Researcher: The target is a ribosomal protein/NADH dehydrogenase domain-containing protein from Saccharomycetales: MSKYVLPKAVKEIRFHLSQVAEASTPLRNFLVSSYPTLHKNNPALPILIREAQSAKPTVFVRFEKGVEVKKDLNGLDKSQIEGELKNLLGI

The starting binder is a nanobody: QVQLQESGGGLVQAGGSLRLSCTTSGFTVSDNDLSWFRQAPGEEREFVGAIFGSGGGTYYADSVKGRFTISRDNAKNTFYLQMNSLKTEDTAVYYCAADIDDDDTDKAKKYWGQGTQVTVSS

A model of the two together, with the target as the first chain:
Amino acid sequence: MSKYVLPKAVKEIRFHLSQVAEASTPLRNFLVSSYPTLHKNNPALPILIREAQSAKPTVFVRFEKGVEVKKDLNGLDKSQIEGELKNLLGI
Amino acid sequence: QVQLQESGGGLVQAGGSLRLSCTTSGFTVSDNDLSWFRQAPGEEREFVGAIFGSGGGTYYADSVKGRFTISRDNAKNTFYLQMNSLKTEDTAVYYCAADIDDDDTDKAKKYWGQGTQVTVSS
């Protein structure tokens, strides 16, 4: 099964989260389970994890021609985060 | 120019320990993520673990959790993978990888090292 095979238009994924805050725990758990698959199925795609003590859980997706969208993930559980990410990535 | 170089691989007996190094240049170690992957013969590359930017959080695949530890030395631009309680299933080529922002283009790129062989004998 080819989970997380992303469209060519997706050029970069960036996650911001806190290494300590509980608000970021669902995103951290999502990344633990999904980060290997994202890399495996998209070996050329940069996936950046940026942690800061005060960071709110957020995802940014950059597309062709410099188009970037972001989504606030605060308050979402792991399955909701997966759903939002798939929606942003068009998958 | 971004470079990553693994070292420290070799032959070790099951139950033994080995420490791999990933020496880096061309980017700021404290600001960027580094991941370890491995690839056994005939298999796809497998995520082993990662250490993330300024927070230093670490994540591990279930198959190595509790046995492997990732750390870094920012002054030496080096990341480490400490492997303890090695099993024959850990035999693989180990790679480090980094996802690095390009200062001038605002485009990230993924870089890989060349790999270092770890062989665990029974």
């Amino acid at each position: 099964m080819s989970k997380y095979v992303l469209p060519k238009a997706v050029k970069e994924i960036r996650f911001h989260l806190s290494q300590v805050a509980e608000a970021s725990t669902p995103l951290r758990n999502f990344l633990v389970s999904s980060y290997p698959t994202l890399h495996k199925n998209n070996p050329a795609l940069p996936i950046l994890i940026r942690e800061a003590q005060s960071a709110k859980p957020t995802v940014f997706v950059r597309f062709e021609k410099g188009v970037e969208v972001k989504k606030d993930l605060n308050g979402l559980d792991k399955s909701q985060i997966e759903g939002e990410l798939k929606n942003l990535l068009g998958i | 120019q971004v470079q990553l170089q693994e070292s420290g691989g070799g032959l070790v007996q099951a139950g033994g320990s080995l420490r791999l190094s990933c020496t880096t240049s061309g980017f700021t170690v404290s600001d960027n993520d580094l991941s370890w992957f491995r690839q056994a013969p005939g298999e796809e590359r497998e995520f082993v673990g990662a250490i993330f930017g300024s927070g230093g959080g670490t994540y591990y695949a279930d198959s190595v959790k509790g046995r492997f530890t990732i750390s870094r030395d920012n002054a030496k631009n080096t990341f480490y993978l400490q492997m303890n309680s090695l099993k024959t299933e850990d035999t693989a080529v180990y790679y480090c990888a980094a996802d690095i922002d390009d200062d001038d283009t605002d485009k990230a790129k993924k870089y890989w090292g060349q790999g270092t062989q770890v062989t665990v004998s029974s």

Where do they meet?

Modeller: Numbering each chain sequentially, without an antibody scheme, the binder's framework and CDR2 cover a helical target patch including Tyr35 and His39. Its CDRs also reach target strands carrying nonpolar Leu48 and Ile49 among charged Glu12, Arg14, Arg50 and Glu51. All structures and binding effects here are computed, so they are plausible estimates rather than measurements.

Researcher: In CDR3, Asp106 has no steady contact and Lys107 rests on target Arg62. What do D106G and K107E do?

Modeller: Predicted stability is about unchanged, so the start remains the parent sequence. Gly106 grazes target Glu12 and Arg62, and Glu107 still rests on Arg62. The charge reversal brings no evident benefit in this pairing.

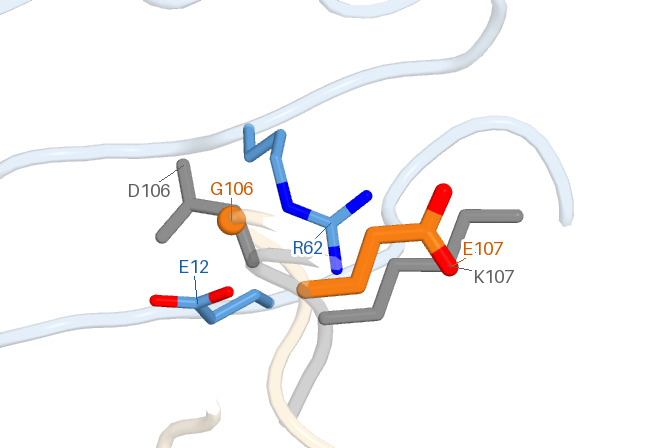
D106G and K107E beside target Glu12 and Arg62, with old side chains gray, new ones orange and target residues blue. Throughout, dashed lines are the polar contacts of just the one model drawn; the text goes by what most predictions agree on, which may be fewer bonds.

Researcher: And K110F, where the CDR3 lysine lies against Pro43 in a target loop?

Modeller: It is predicted to destabilize the complex. The binder has no reliable placement, so new contacts are unknown. A rigid ring may suit this spot less than a flexible, polar-tipped chain.

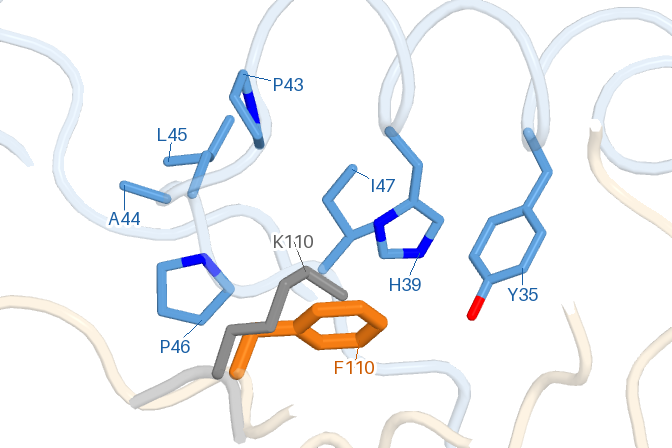
K110F overlaid on the parent pose near target His39 and Pro43.

Researcher: Asp99 in CDR3 touches target Pro46. How does D99L fare?

Modeller: The prediction is a destabilized complex, with no trustworthy pose. Leucine might seem a natural neighbor for proline, but this position may need a polar group.

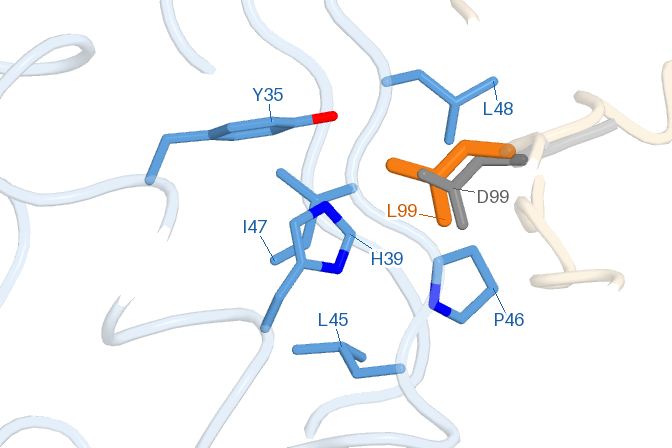
D99L overlaid on the parent pose near target Pro46 and Ile47.

Researcher: What about F52E in CDR2, where the ring contacts target Tyr35 and Ile49?

Modeller: Glutamate is predicted to destabilize the complex. Its placement is uncertain, but putting a charge against those largely nonpolar side chains probably sacrifices hydrophobic packing.

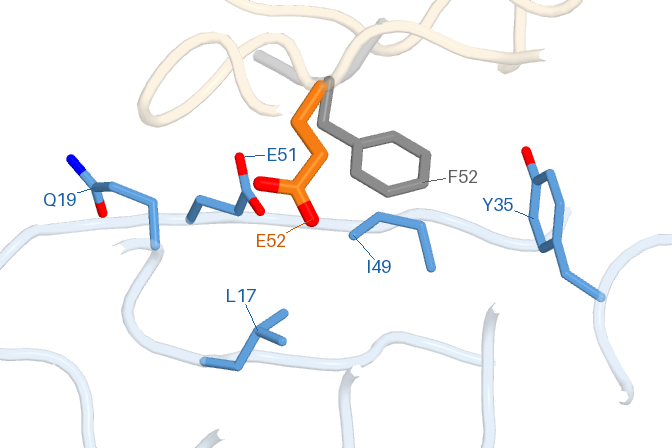
F52E overlaid on the parent pose near target Tyr35 and Ile49.

Researcher: In CDR1, Asn32 brushes target Arg50, while Asp33 forms a salt bridge with it and hydrogen-bonds to the target's Ile49 backbone. What of N32T with D33V?

Modeller: Together they are predicted to destabilize the complex, and no dependable pose emerges. Valine's side chain can make neither of aspartate's bonds, a plausible cause, though N32T may contribute.

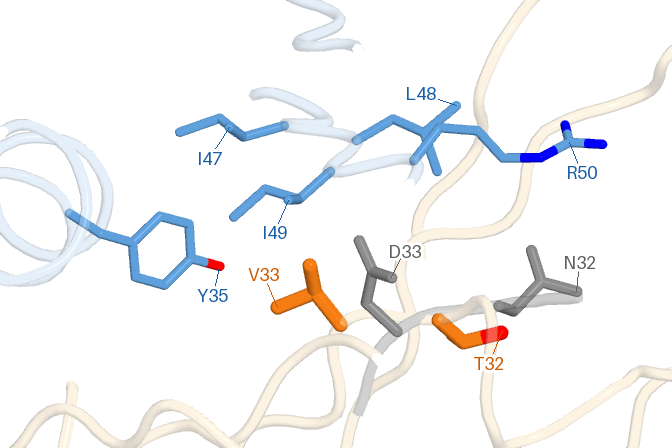
N32T and D33V with target Ile49 and Arg50.

Researcher: Take F52Y with D101I. Phe52 touches target Tyr35 and Ile49, and CDR3's Asp101 pairs with target Arg14 but lies near the like-charged Glu12.

Modeller: This design is predicted to stabilize the complex and becomes the parent sequence. Tyr52 contacts target Ile49 and hydrogen-bonds to Glu51, while Ile101 lies against target Arg14 and Leu48. Binder Tyr59 and Asp99 gain contacts too. Less repulsion and added packing may outweigh the lost salt bridge, but neither mutation can be credited alone.

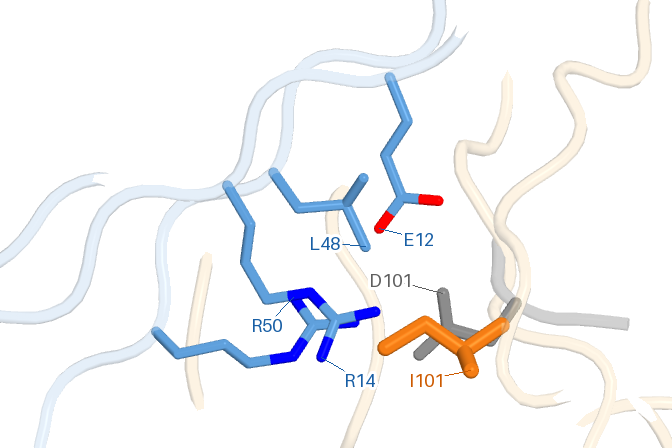
D101I among target Glu12, Arg14 and Leu48.

Researcher: Tyr52 now bonds to target Glu51, and Asp99 touches target Pro46 and Leu48 and bonds to the Ile47 backbone. What follows from Y52M and D99E?

Modeller: The complex is predicted to be stabilized, and both mutations join the parent sequence. Met52 sits against target Tyr35 and Ile49, and Glu99 keeps the packing without the backbone bond. Binder Lys110 gains hydrogen bonds to target His39 and the Pro43 backbone, so some of the benefit may be indirect.

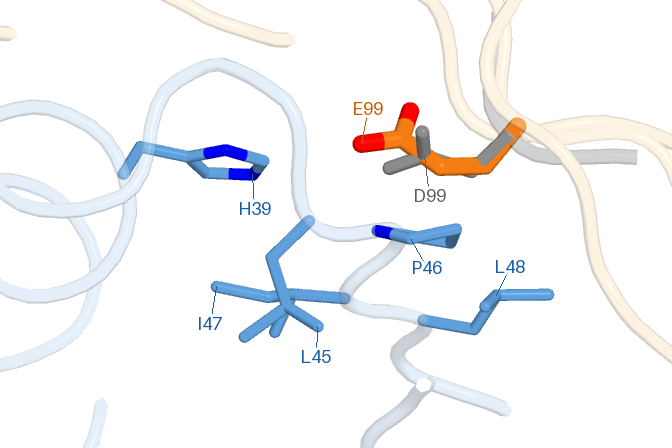
D99E beside target Pro46, Ile47 and Leu48.

Researcher: Besides those bonds, Lys110 touches target Ala44, and Asp106 now holds target Arg14 by a salt bridge and a backbone hydrogen bond. How about D106Y with K110W?

Modeller: They are predicted to destabilize the complex severely, leaving no credible pose. Both replace charged bonding partners with bulky rings. The K110F result makes position 110 a suspect, without clearing D106Y.

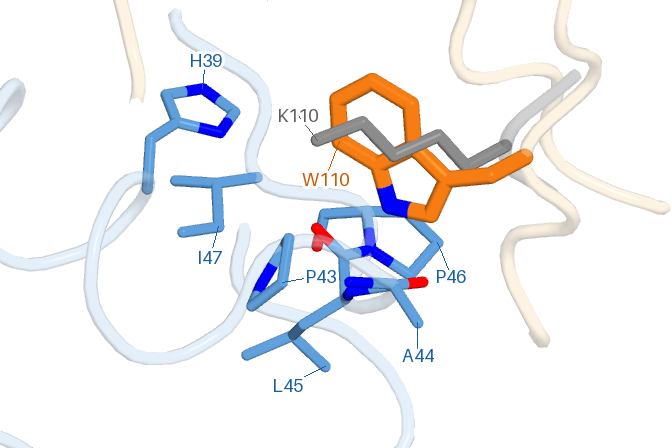
K110W overlaid on the parent pose near target His39, Pro43 and Ala44.

Researcher: What about N32G and S54D? Asn32 has no lasting contact here, and CDR2's Ser54 just reaches target Glu51.

Modeller: The pair is predicted to be roughly neutral, and the parent sequence stays. Neither new residue engages the target steadily. Elsewhere, hydrogen bonds appear and packing is lost, perhaps cancelling out.

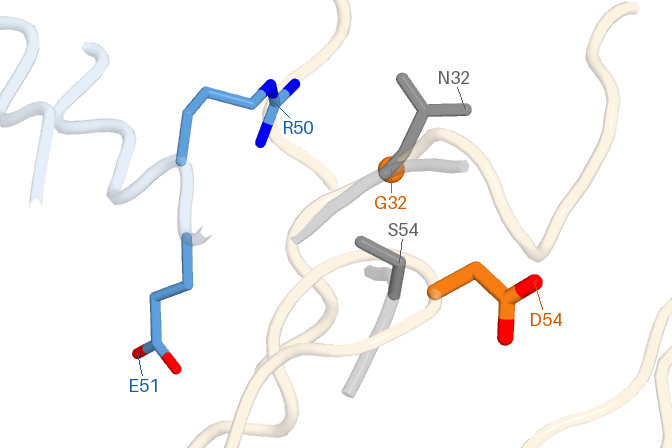
N32G and S54D with target Arg50 and Glu51.

Researcher: Asp33 still bonds to target Ile49 and Arg50, and Glu99 rests on target Pro46 and Leu48. What happens with D33N and E99D?

Modeller: Computed stability hardly moves, so neither is kept. Asn33 retains the bond to the Ile49 backbone without the salt bridge, and Asp99 touches the same residues as glutamate. Set beside the D33V design, this suggests the backbone bond matters more than the charge at position 33.

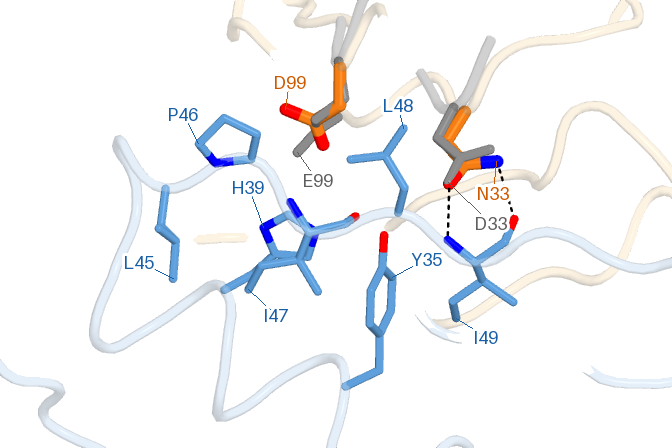
D33N and E99D near target Pro46, Leu48 and Ile49.

Researcher: And N32D with K109W? Asn32 lacks a steady partner, and CDR3's Lys109 only skims target Pro46.

Modeller: That combination is predicted to destabilize the complex. Asp32 gains a salt bridge to target Arg50, and Trp109 still only skims Pro46. These contacts don't explain the loss.

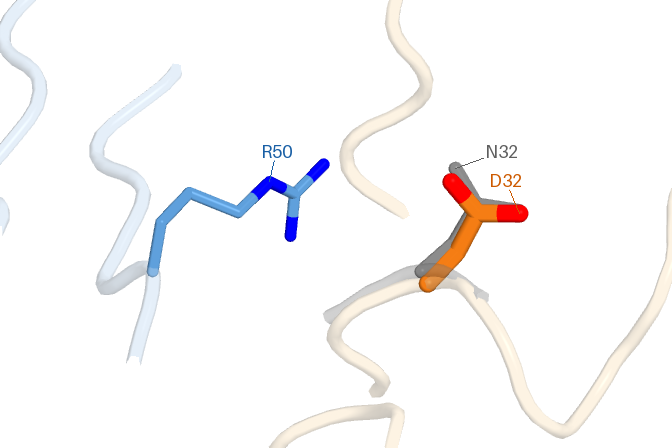
N32D beside target Arg50.

Researcher: Met52 lies on target Tyr35 and Ile49, and Lys107 on target Arg62. What do M52G and K107E give?

Modeller: Strong destabilization of the complex is predicted, with the binder's position unresolved. K107E is tolerated in an earlier pairing, so the likelier cause is glycine, which removes the nonpolar side chain and may loosen CDR2.

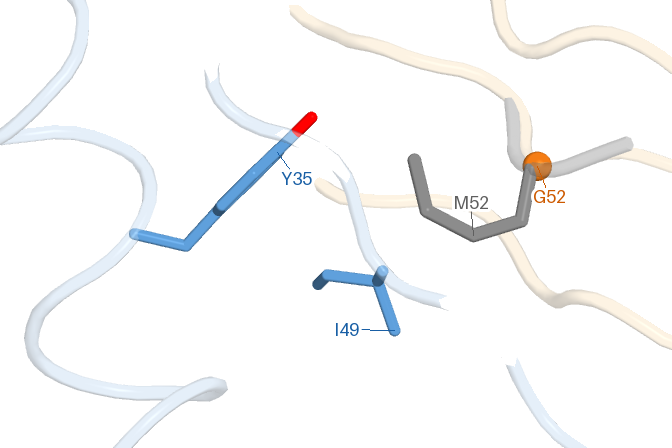
M52G overlaid on the parent pose near target Tyr35 and Ile49.

Researcher: Gly57 in CDR2 makes no consistent contact. What does G57T do?

Modeller: It is predicted to stabilize the complex and enters the parent sequence. Thr57 hydrogen-bonds to target Glu51. This lone mutation earns the credit, probably because its hydroxyl offers the carboxylate a partner where glycine has no side chain.

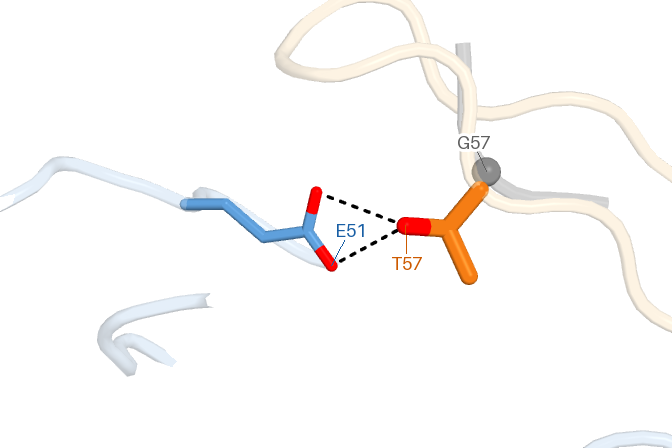
G57T beside target Glu51.

Researcher: How about N32E and D106I, with Asn32 still unengaged and Asp106 bonded to target Arg14?

Modeller: These are predicted to destabilize the complex. Glu32 forms a salt bridge with target Arg50, but Ile106 has no steady contact, and binder Ile101 also loses Arg14. Releasing that arginine may be the cost, although an acid at position 32 now appears in two unfavorable designs.

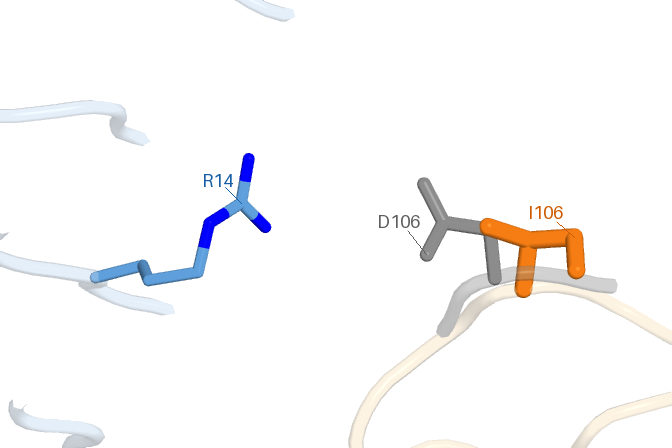
D106I beside target Arg14.

Researcher: Asp31 in CDR1 has no regular target partner. What of D31S?

Modeller: Predicted stability stays level, and the parent sequence is retained. Serine finds no partner either, which probably explains the indifference.

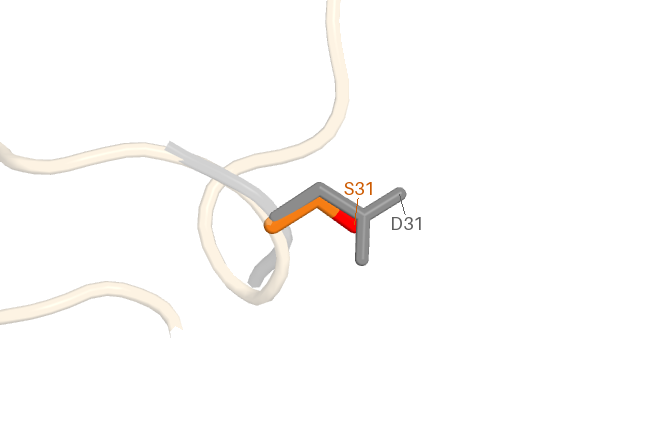
D31S, with no target residue close enough to draw.

Researcher: Ala108 in CDR3 sits against target Glu12, Pro46 and Leu48, and its backbone hydrogen-bonds to Glu12. What about A108D?

Modeller: It is predicted to destabilize the complex greatly. Asp108 makes no steady contact, and neighboring contacts rearrange, with binder Ile101 leaving target Arg14 and Leu48 for Arg50. A carboxylate is probably repelled by Glu12 and costly to bury.

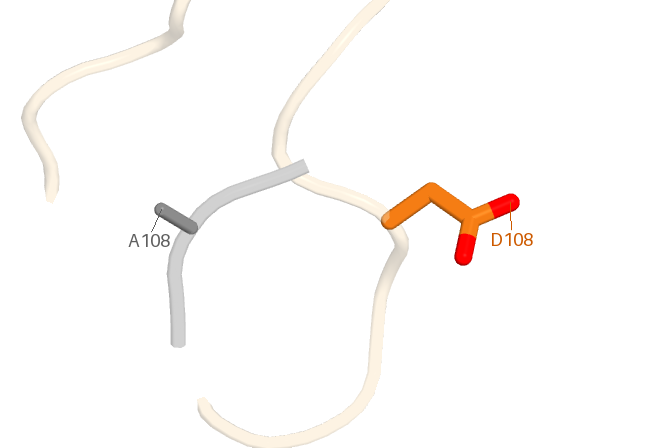
A108D with the old binder overlaid on the new pose and no target residue close enough to draw.

Researcher: And A108M, replacing that same alanine against target Glu12, Pro46 and Leu48?

Modeller: A large destabilization is predicted here too. Met108 keeps those contacts and adds target Arg14 and Ile47, but binder Glu99 loses target Leu48 and binder Ile101 loses Arg14. The longer chain seems to crowd out its neighbors, so touching more need not mean fitting better.

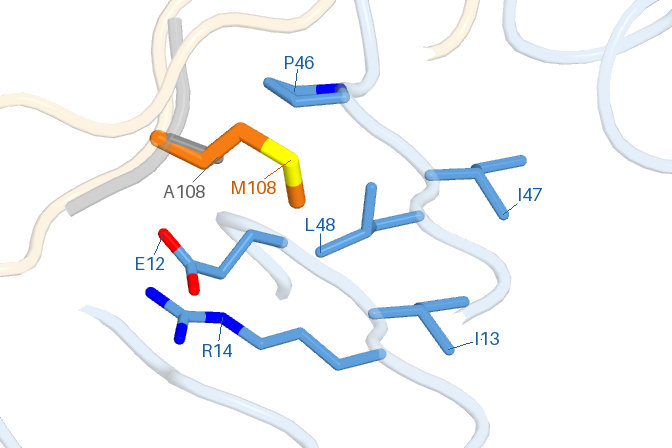
A108M among target Glu12, Arg14, Pro46 and Leu48.

Researcher: What does K109I do, given the lysine's glancing contact with target Pro46?

Modeller: It is predicted to leave stability much the same and isn't carried forward. Isoleucine's contact is just as slight, suggesting this side chain adds little to the interface.

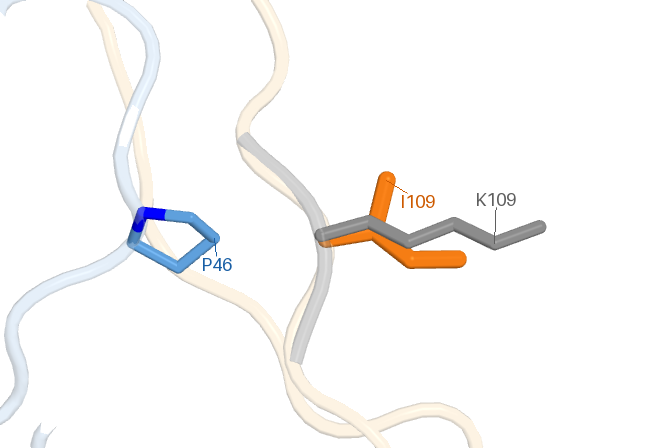
K109I beside target Pro46.

Researcher: Met52 contacts target Tyr35 and Ile49, and Ile101 contacts target Arg14 and Leu48. How do M52I and I101W fare?

Modeller: No appreciable change is predicted, so the parent sequence stands. Ile52 keeps target Ile49, and Trp101 keeps both partners. Binder Asp106 loses its bonds to Arg14, so either they are dispensable or the new side chains compensate.

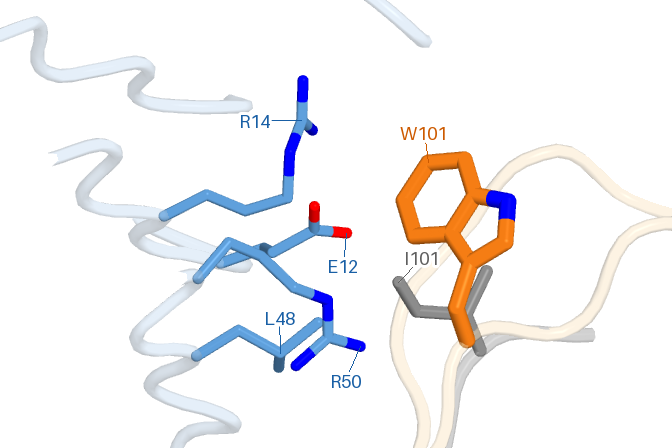
I101W near target Arg14 and Leu48.

Researcher: Which design is best overall?

Modeller: The one carrying F52M, G57T, D99E and D101I: QVQLQESGGGLVQAGGSLRLSCTTSGFTVSDNDLSWFRQAPGEEREFVGAIMGSGGTTYYADSVKGRFTISRDNAKNTFYLQMNSLKTEDTAVYYCAAEIIDDDTDKAKKYWGQGTQVTVSS

Together these mutations are predicted to stabilize the complex greatly relative to the start, with moderate confidence in the modelled interface.

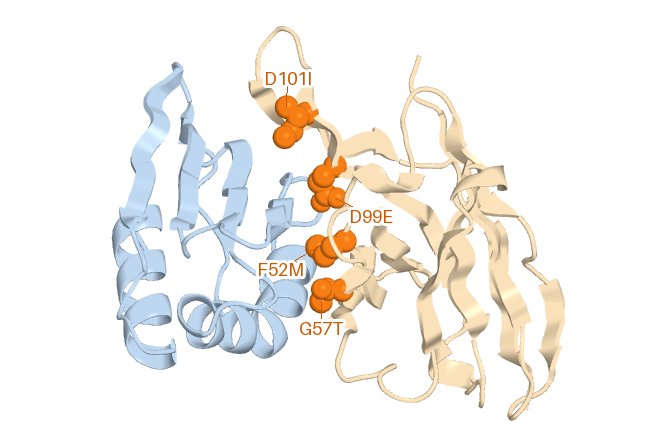
The final complex, target pale blue and binder pale orange, with side chains that differ from the start as orange spheres.

Researcher: What does this target want from a binder?

Modeller: The predictions favor nonpolar packing bordered by hydrogen bonds. Binder position 52 suits a hydrophobic side chain against target Tyr35 and Ile49, and position 101 one against target Arg14 and Leu48. Binder Phe37, Phe47 and Tyr59 cover the helical patch, though no design varies them.

Around that packing, they favor Thr57 bonding to target Glu51, aspartate or asparagine at 33 for the target's Ile49 backbone, an acidic residue at 99 beside target Pro46, and Lys110 reaching target His39 and Pro43. Binder Asp106 pairs with target Arg14, but may not be essential.

They also favor keeping binder position 108 small and uncharged, as alanine is. The things to avoid are acid or bulk there, glutamate and probably glycine at 52, leucine at 99, and aromatic rings at 110. An added salt bridge is no assurance of predicted stability, since both designs that form one from position 32 fare worse.